# Engineering a minibinder against an Oleomonas cavernae protein

The target is an endonuclease domain-containing protein from Oleomonas cavernae.

Target sequence: MTVSPQTLVARRLRRDATEAEKRLWRALLEANLIWKFRRQHPIGPYFVDFACPKRRLVIELDGGQHALSVAADASRTAVIARHGYRVIRFWNNEVMTNLTGVIEEIRRHLEAA

Starting binder: MELADLSVKQYLRLLRKAIRKMKRKGYTPANYPDRLPYNAYIEGDTVTFRLFVKDKNGEYRYVYIPVRIN

All structures and binding effects here are computed predictions, not measurements.

## Mutant 1

R35K, in a binder loop, improves predicted binding. The starting design cannot be placed reliably on the target, whereas the mutant docks with Lys35 against the target's Trp91 and Asn93. Both side chains are positive, so shape may matter more than charge. This mutant becomes the reference, the design on which the next is built.

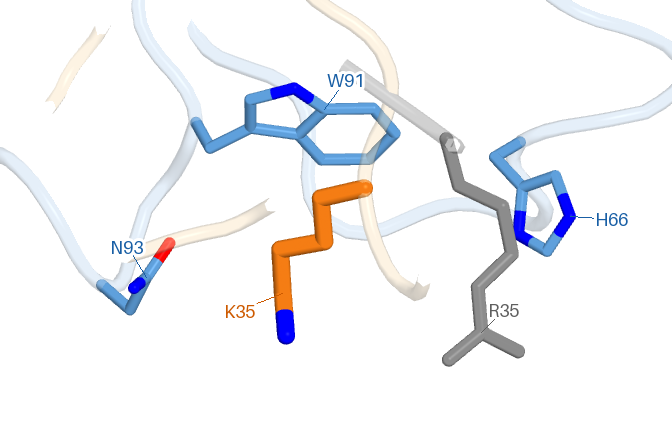
R35K, with the old side chain in gray, the new in orange, and target residues His66, Trp91 and Asn93 in blue. Here and below, any dashes link polar atoms that lie close in one sampled model; some don't hold up in repeat predictions, and the text doesn't count them.

## Mutant 2

The predicted effect of A30V with P37Y is negative. Neither original loop residue contacts the target consistently, so their contacts do not explain why docking becomes uncertain. The reference stays.

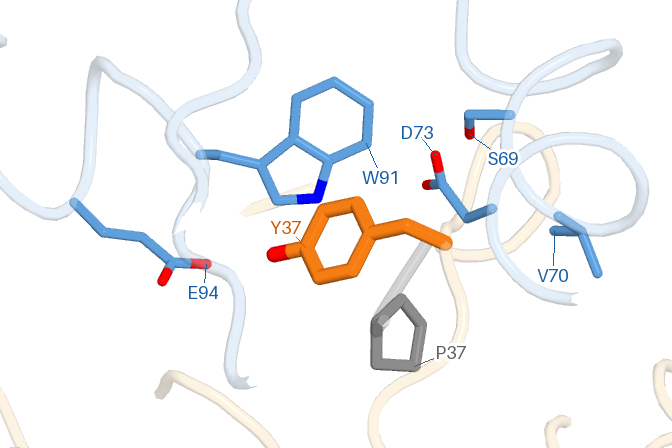
P37Y with target residues Val70, Asp73 and Trp91.

## Mutant 3

Pairing P37Y with Y38G is superior by the score. Tyr38 lay against the target's Asp62, Asp73, Arg89 and Trp91; glycine only grazes Val87. The binder shifts, and Tyr37, unlike proline, covers the target's helical Val70, Asp73, Ala74 and Thr77 and makes a backbone hydrogen bond to Arg89. Binder Val8 and Leu12 also reach that helix.

Given mutant 2, removing Tyr38 may make room for this arrangement, although neither substitution is tested alone. Both are carried forward.

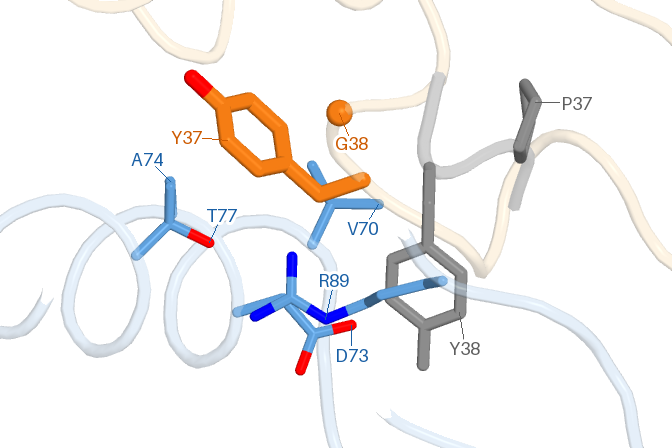
P37Y and Y38G with target residues Val70, Asp73, Ala74, Thr77 and Arg89.

## Mutant 4

R50V and Y60R, in the binder's second and third strands, greatly reduce predicted binding. In the reference, Arg50 forms salt bridges with the target's Glu94 and Glu105, rests on Phe90 and hydrogen-bonds to the Arg89 backbone, while binder Tyr60 meets target Thr97. Valine cannot supply those polar bonds, which may help explain the loss of reliable docking. Both are dropped.

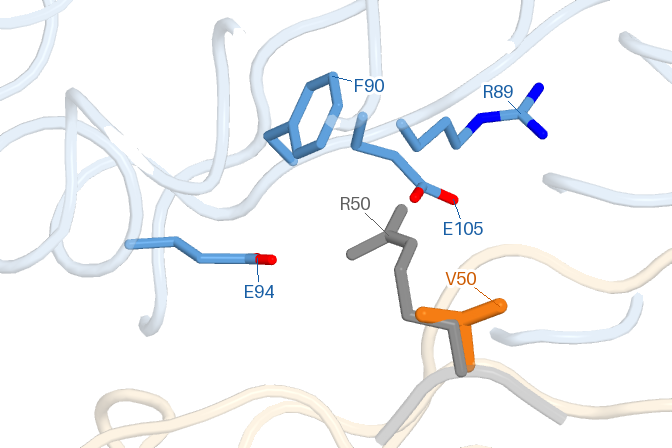
R50V with target residues Arg89, Phe90, Glu94 and Glu105.

## Mutant 5

V8M, in the binder's first helix, has a strongly negative predicted effect. Val8 sits against the target's Ala71, but the mutant finds no convincing placement. The longer methionine may not fit this close approach, and valine stays.

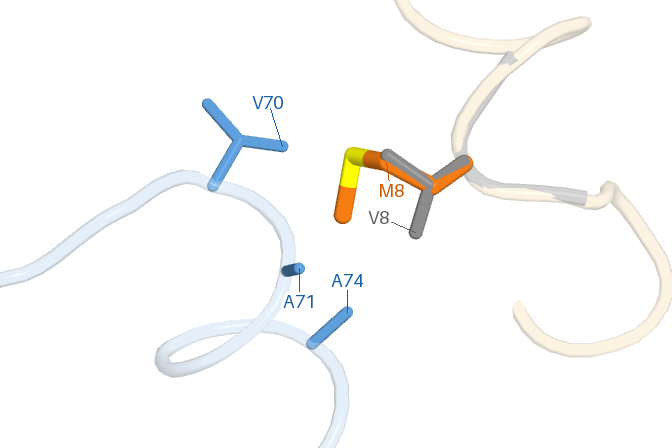
V8M with target residues Val70, Ala71 and Ala74.

## Mutant 6

With the loop substitutions N31D and Y37L, predicted binding is sharply reduced, and docking becomes uncertain. Asn31 touched the target's Trp91 and hydrogen-bonded to Glu94, which could repel an aspartate. Leucine may also cover the target helix less well than the Tyr37 ring. Neither is kept.

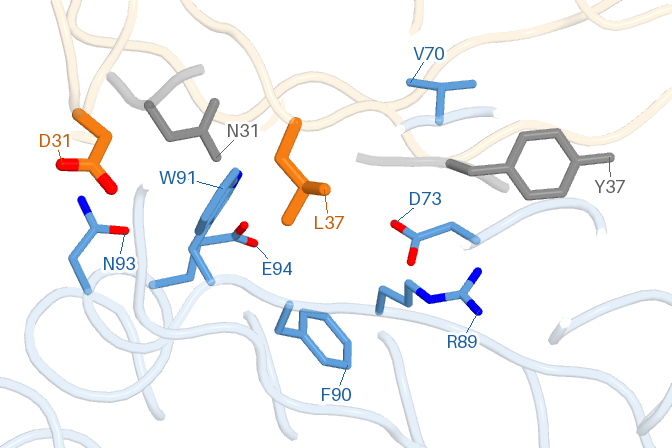
N31D and Y37L with target residues Val70, Asp73, Trp91 and Glu94.

## Mutant 7

K35A with R50S is far inferior by the score and leaves no dependable complex. Alanine removes most of the chain that lay on the target's Trp91, and serine cannot form salt bridges with Glu94 and Glu105. Either loss could matter, and both substitutions are discarded.

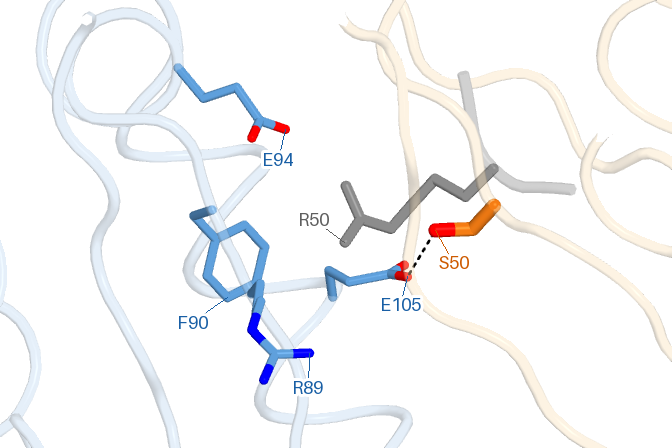
R50S with target residues Arg89, Phe90, Glu94 and Glu105.

## Mutant 8

Y60K alone greatly reduces predicted binding. Tyr60 leans on the target's Thr97, whereas the mutant has no well-defined position. Together with the arginine in mutant 4, this suggests that a flexible, positive side chain is a poor replacement for the ring. Tyrosine remains.

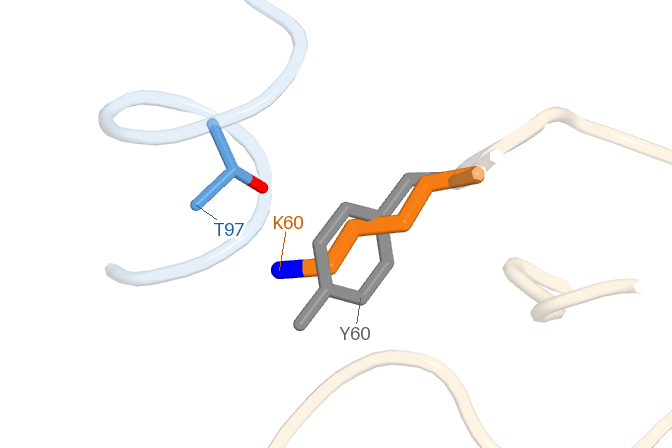
Y60K with target residue Thr97.

## Mutant 9

A4I, Y32D and Y41E together have a positive predicted effect. Binder positions 4 and 41 previously made no consistent contact. Now Ile4, in a loop, meets the target's Ala78, and Glu41, in the first strand, forms a salt bridge with target Arg108. Loop position 32 stays marginal. Added hydrophobic contact and charge pairing may both help, and all three substitutions enter the reference.

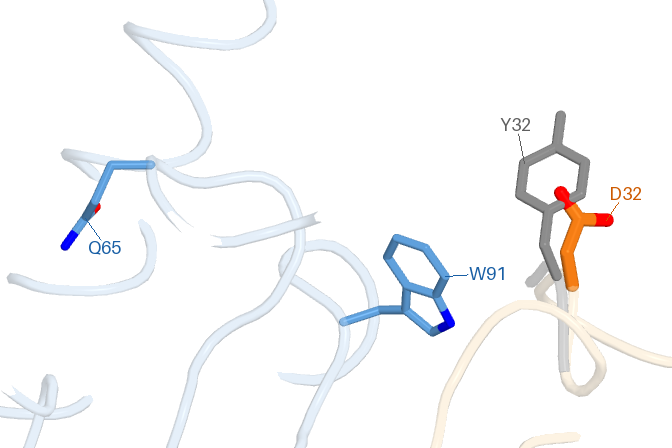
Y32D with target residues Gln65 and Trp91.

## Mutant 10

A30V leaves predicted binding essentially unchanged. This loop position loses its backbone hydrogen bond to the target's Asn93, while binder Asn31 switches its hydrogen bond from target Glu94 to Asn93. Binder Phe52 and Tyr62 also lose some packing. The changes appear to balance, and the reference stands.

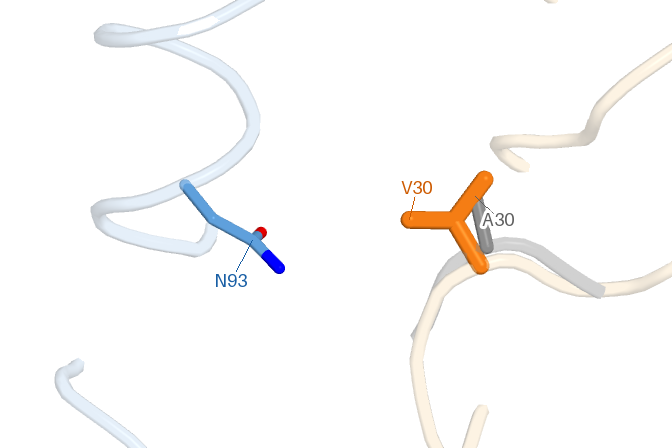
A30V with target residue Asn93.

## Mutant 11

Combining A30V with D34M improves predicted binding. Binder Asn31 switches partners as before, Ile4 gains the target's Thr77, and Lys35 gains its Ala67. Since A30V alone was neutral, D34M probably contributes, but perhaps indirectly: Met34, like the loop aspartate it replaces, only brushes target Val70. Both are adopted.

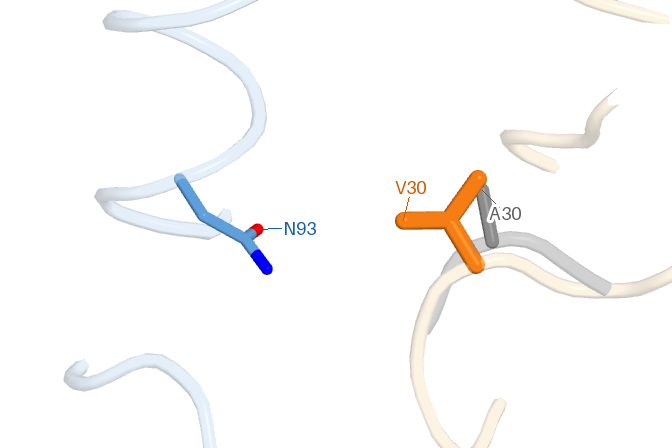
A30V with target residue Asn93.

## Mutant 12

The predicted effect of L12M, in the first helix, is roughly neutral. Methionine settles against the target's Val70, which leucine only skimmed, but binder Lys35 leaves target Ala67. The gain may simply offset the loss, and leucine stays.

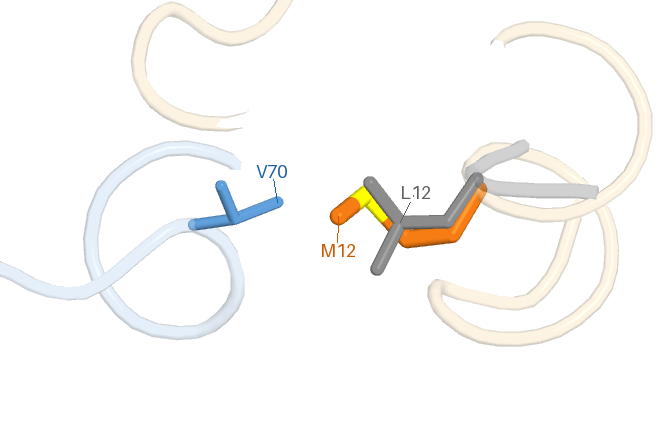
L12M with target residue Val70.

## Mutant 13

K35Y with Y37I is far inferior by the score. Tyr35 keeps the target's Trp91 but loses Ala67. Ile37 keeps the target's Asp73 and Ala74 but loses Val70, Thr77 and the backbone bond to Arg89. Binder Ile4 and Val8 also leave their partners. As in mutant 6, an aliphatic residue at 37 may be too small to span the helix. Neither is retained.

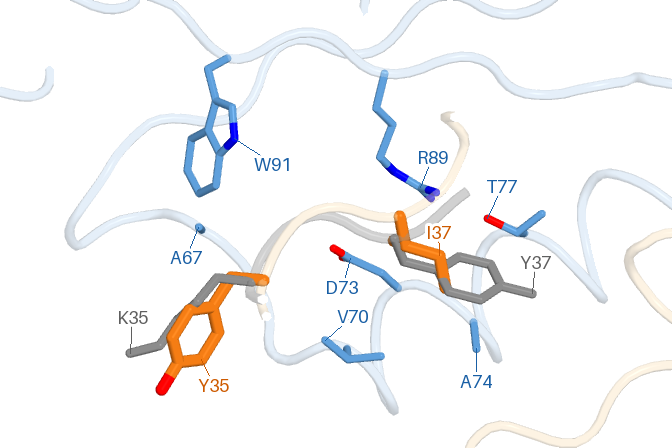
K35Y and Y37I with target residues Ala67, Val70, Asp73, Ala74, Thr77 and Trp91.

## Mutant 14

L36I and G38E reduce predicted binding severely, leaving the docking unresolved. Leu36 nestled against the target's Asp62, Arg89 and Trp91, a fit that isoleucine's different branching may disturb. Glutamate may also crowd or stiffen the loop where glycine scarcely met the target. The reference is kept.

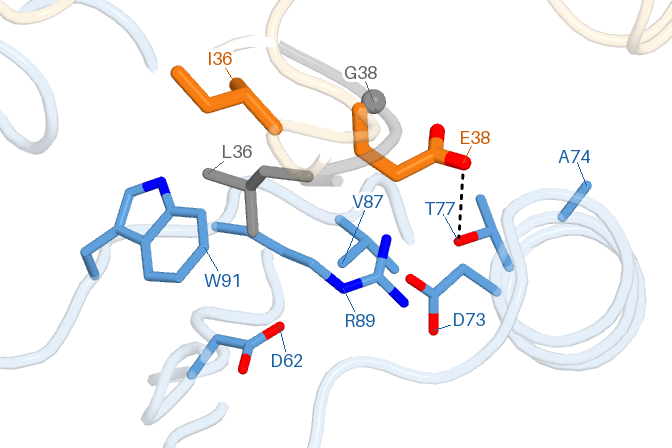
L36I and G38E with target residues Asp62, Asp73, Val87, Arg89 and Trp91.

## Mutant 15

M34S with E41F has a negative predicted effect. Ser34 still only brushes the target's Val70, but Phe41 gives up the salt bridge to target Arg108 without finding another partner. That is a plausible cause, although binder Lys35 also loses target Ala67. Both are dropped.

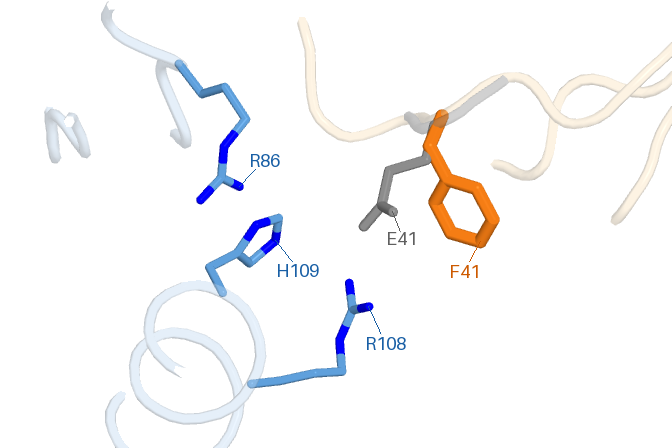
E41F with target residues Arg86, Arg108 and His109.

## Mutant 16

Predicted binding is greatly reduced by R50S alone. Serine hydrogen-bonds to the target's Glu105, but the salt bridges, Phe90 packing and bond to the Arg89 backbone disappear. New contacts from binder Asn39, Tyr62 and Tyr64 do not compensate. Arginine stays, and this isolated change suggests that its reach and charge both matter.

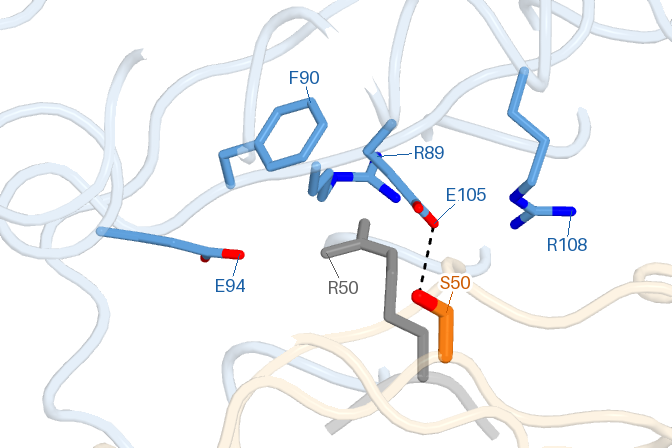
R50S with target residues Arg89, Phe90, Glu94 and Glu105.

## Mutant 17

I4R with E41R has a strongly negative predicted effect. Arg4 only grazes the target helix where isoleucine rested on Thr77 and Ala78. Arg41 loses the salt bridge to target Arg108 and may be repelled by it. Neither is adopted.

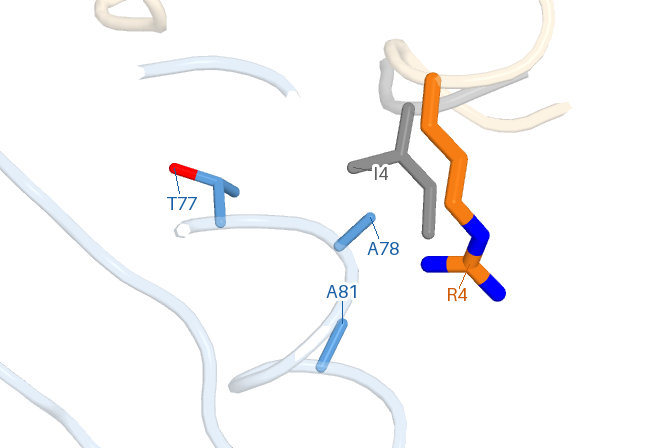
I4R with target residues Thr77, Ala78 and Ala81.

## Mutant 18

By the score, Y37E with E41Y is far inferior. Glu37 retains much of tyrosine's packing, adding hydrogen bonds to the target's Asp73 and Thr77 and a salt bridge to Arg89. Tyr41, however, loses target Arg108. That loss, or the cost of burying a charge beside target Asp73, may outweigh the new bonds. The reference stays.

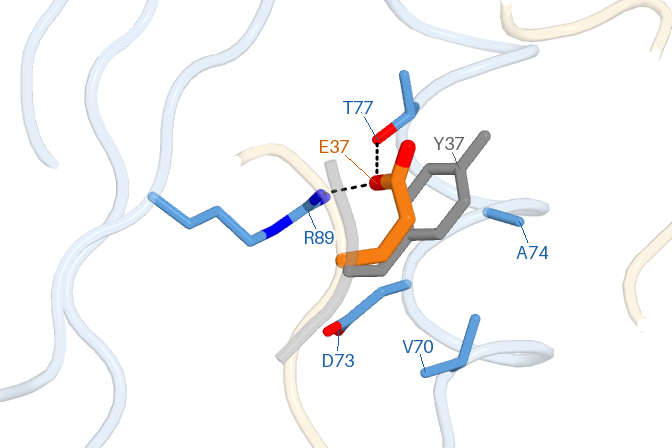
Y37E with target residues Val70, Asp73, Ala74, Thr77 and Arg89.

## Mutant 19

F52L, in the second strand, reduces predicted binding. Phenylalanine spans the target's Glu94 and Asn98, whereas leucine reaches only Glu94, and binder Lys35 loses target Ala67. The broader ring seems to suit this surface and is retained.

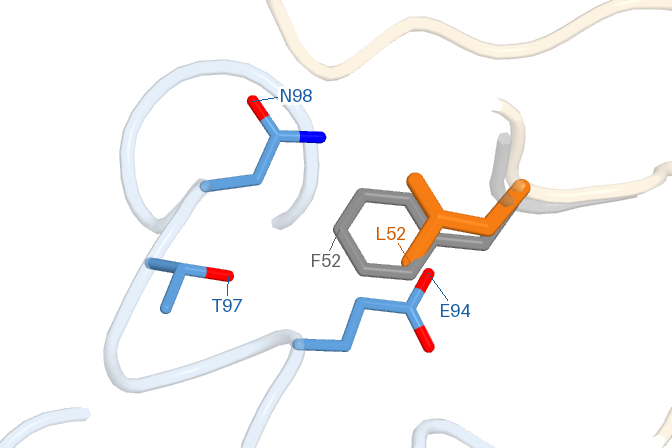
F52L with target residues Glu94, Thr97 and Asn98.

## The resulting design

The best design is mutant 11, far superior to the start by the score. It carries A4I, A30V, Y32D, D34M, R35K, P37Y, Y38G and Y41E, and its interface is modelled with confidence.

Final binder: MELIDLSVKQYLRLLRKAIRKMKRKGYTPVNDPMKLYGNAEIEGDTVTFRLFVKDKNGEYRYVYIPVRIN

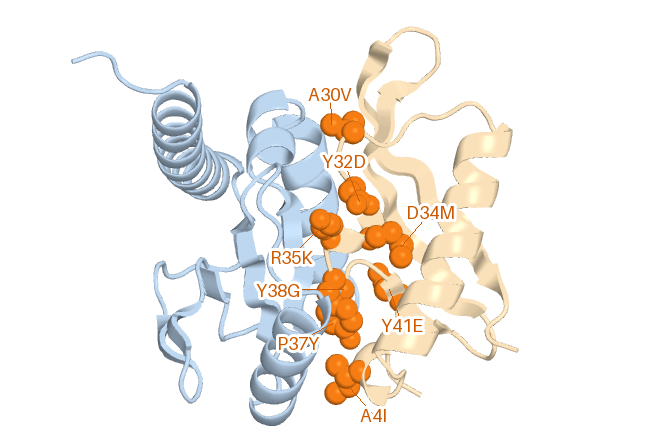
The final complex, with the target pale blue, the binder pale orange and the substituted side chains as orange spheres.

## What this target wants from a binder

The predictions favor a closely fitted binder loop: Tyr37 across the target helix from Val70 to Thr77, glycine beside it at 38, and Asn31, Lys35 and Leu36 around target Trp91. Compact hydrophobic residues, binder Ile4 and Val8, extend the helix contact.

On the binder's strands, they favor complementary charges and aromatic rings. Arg50 pairs with the target's Glu94 and Glu105, and Glu41 with its Arg108. Binder Phe52 and Tyr60 cover target Asn98 and Thr97, while the untested Tyr62 and Tyr64 hydrogen-bond to the target's Glu94 and Glu105.

Single substitutions argue against serine at binder position 50, methionine at 8, lysine at 60 and, less strongly, leucine at 52. Combined substitutions give less direct warnings against replacing Tyr37, removing the negative charge at 41, or disturbing Ile4, Lys35, Leu36 and Gly38.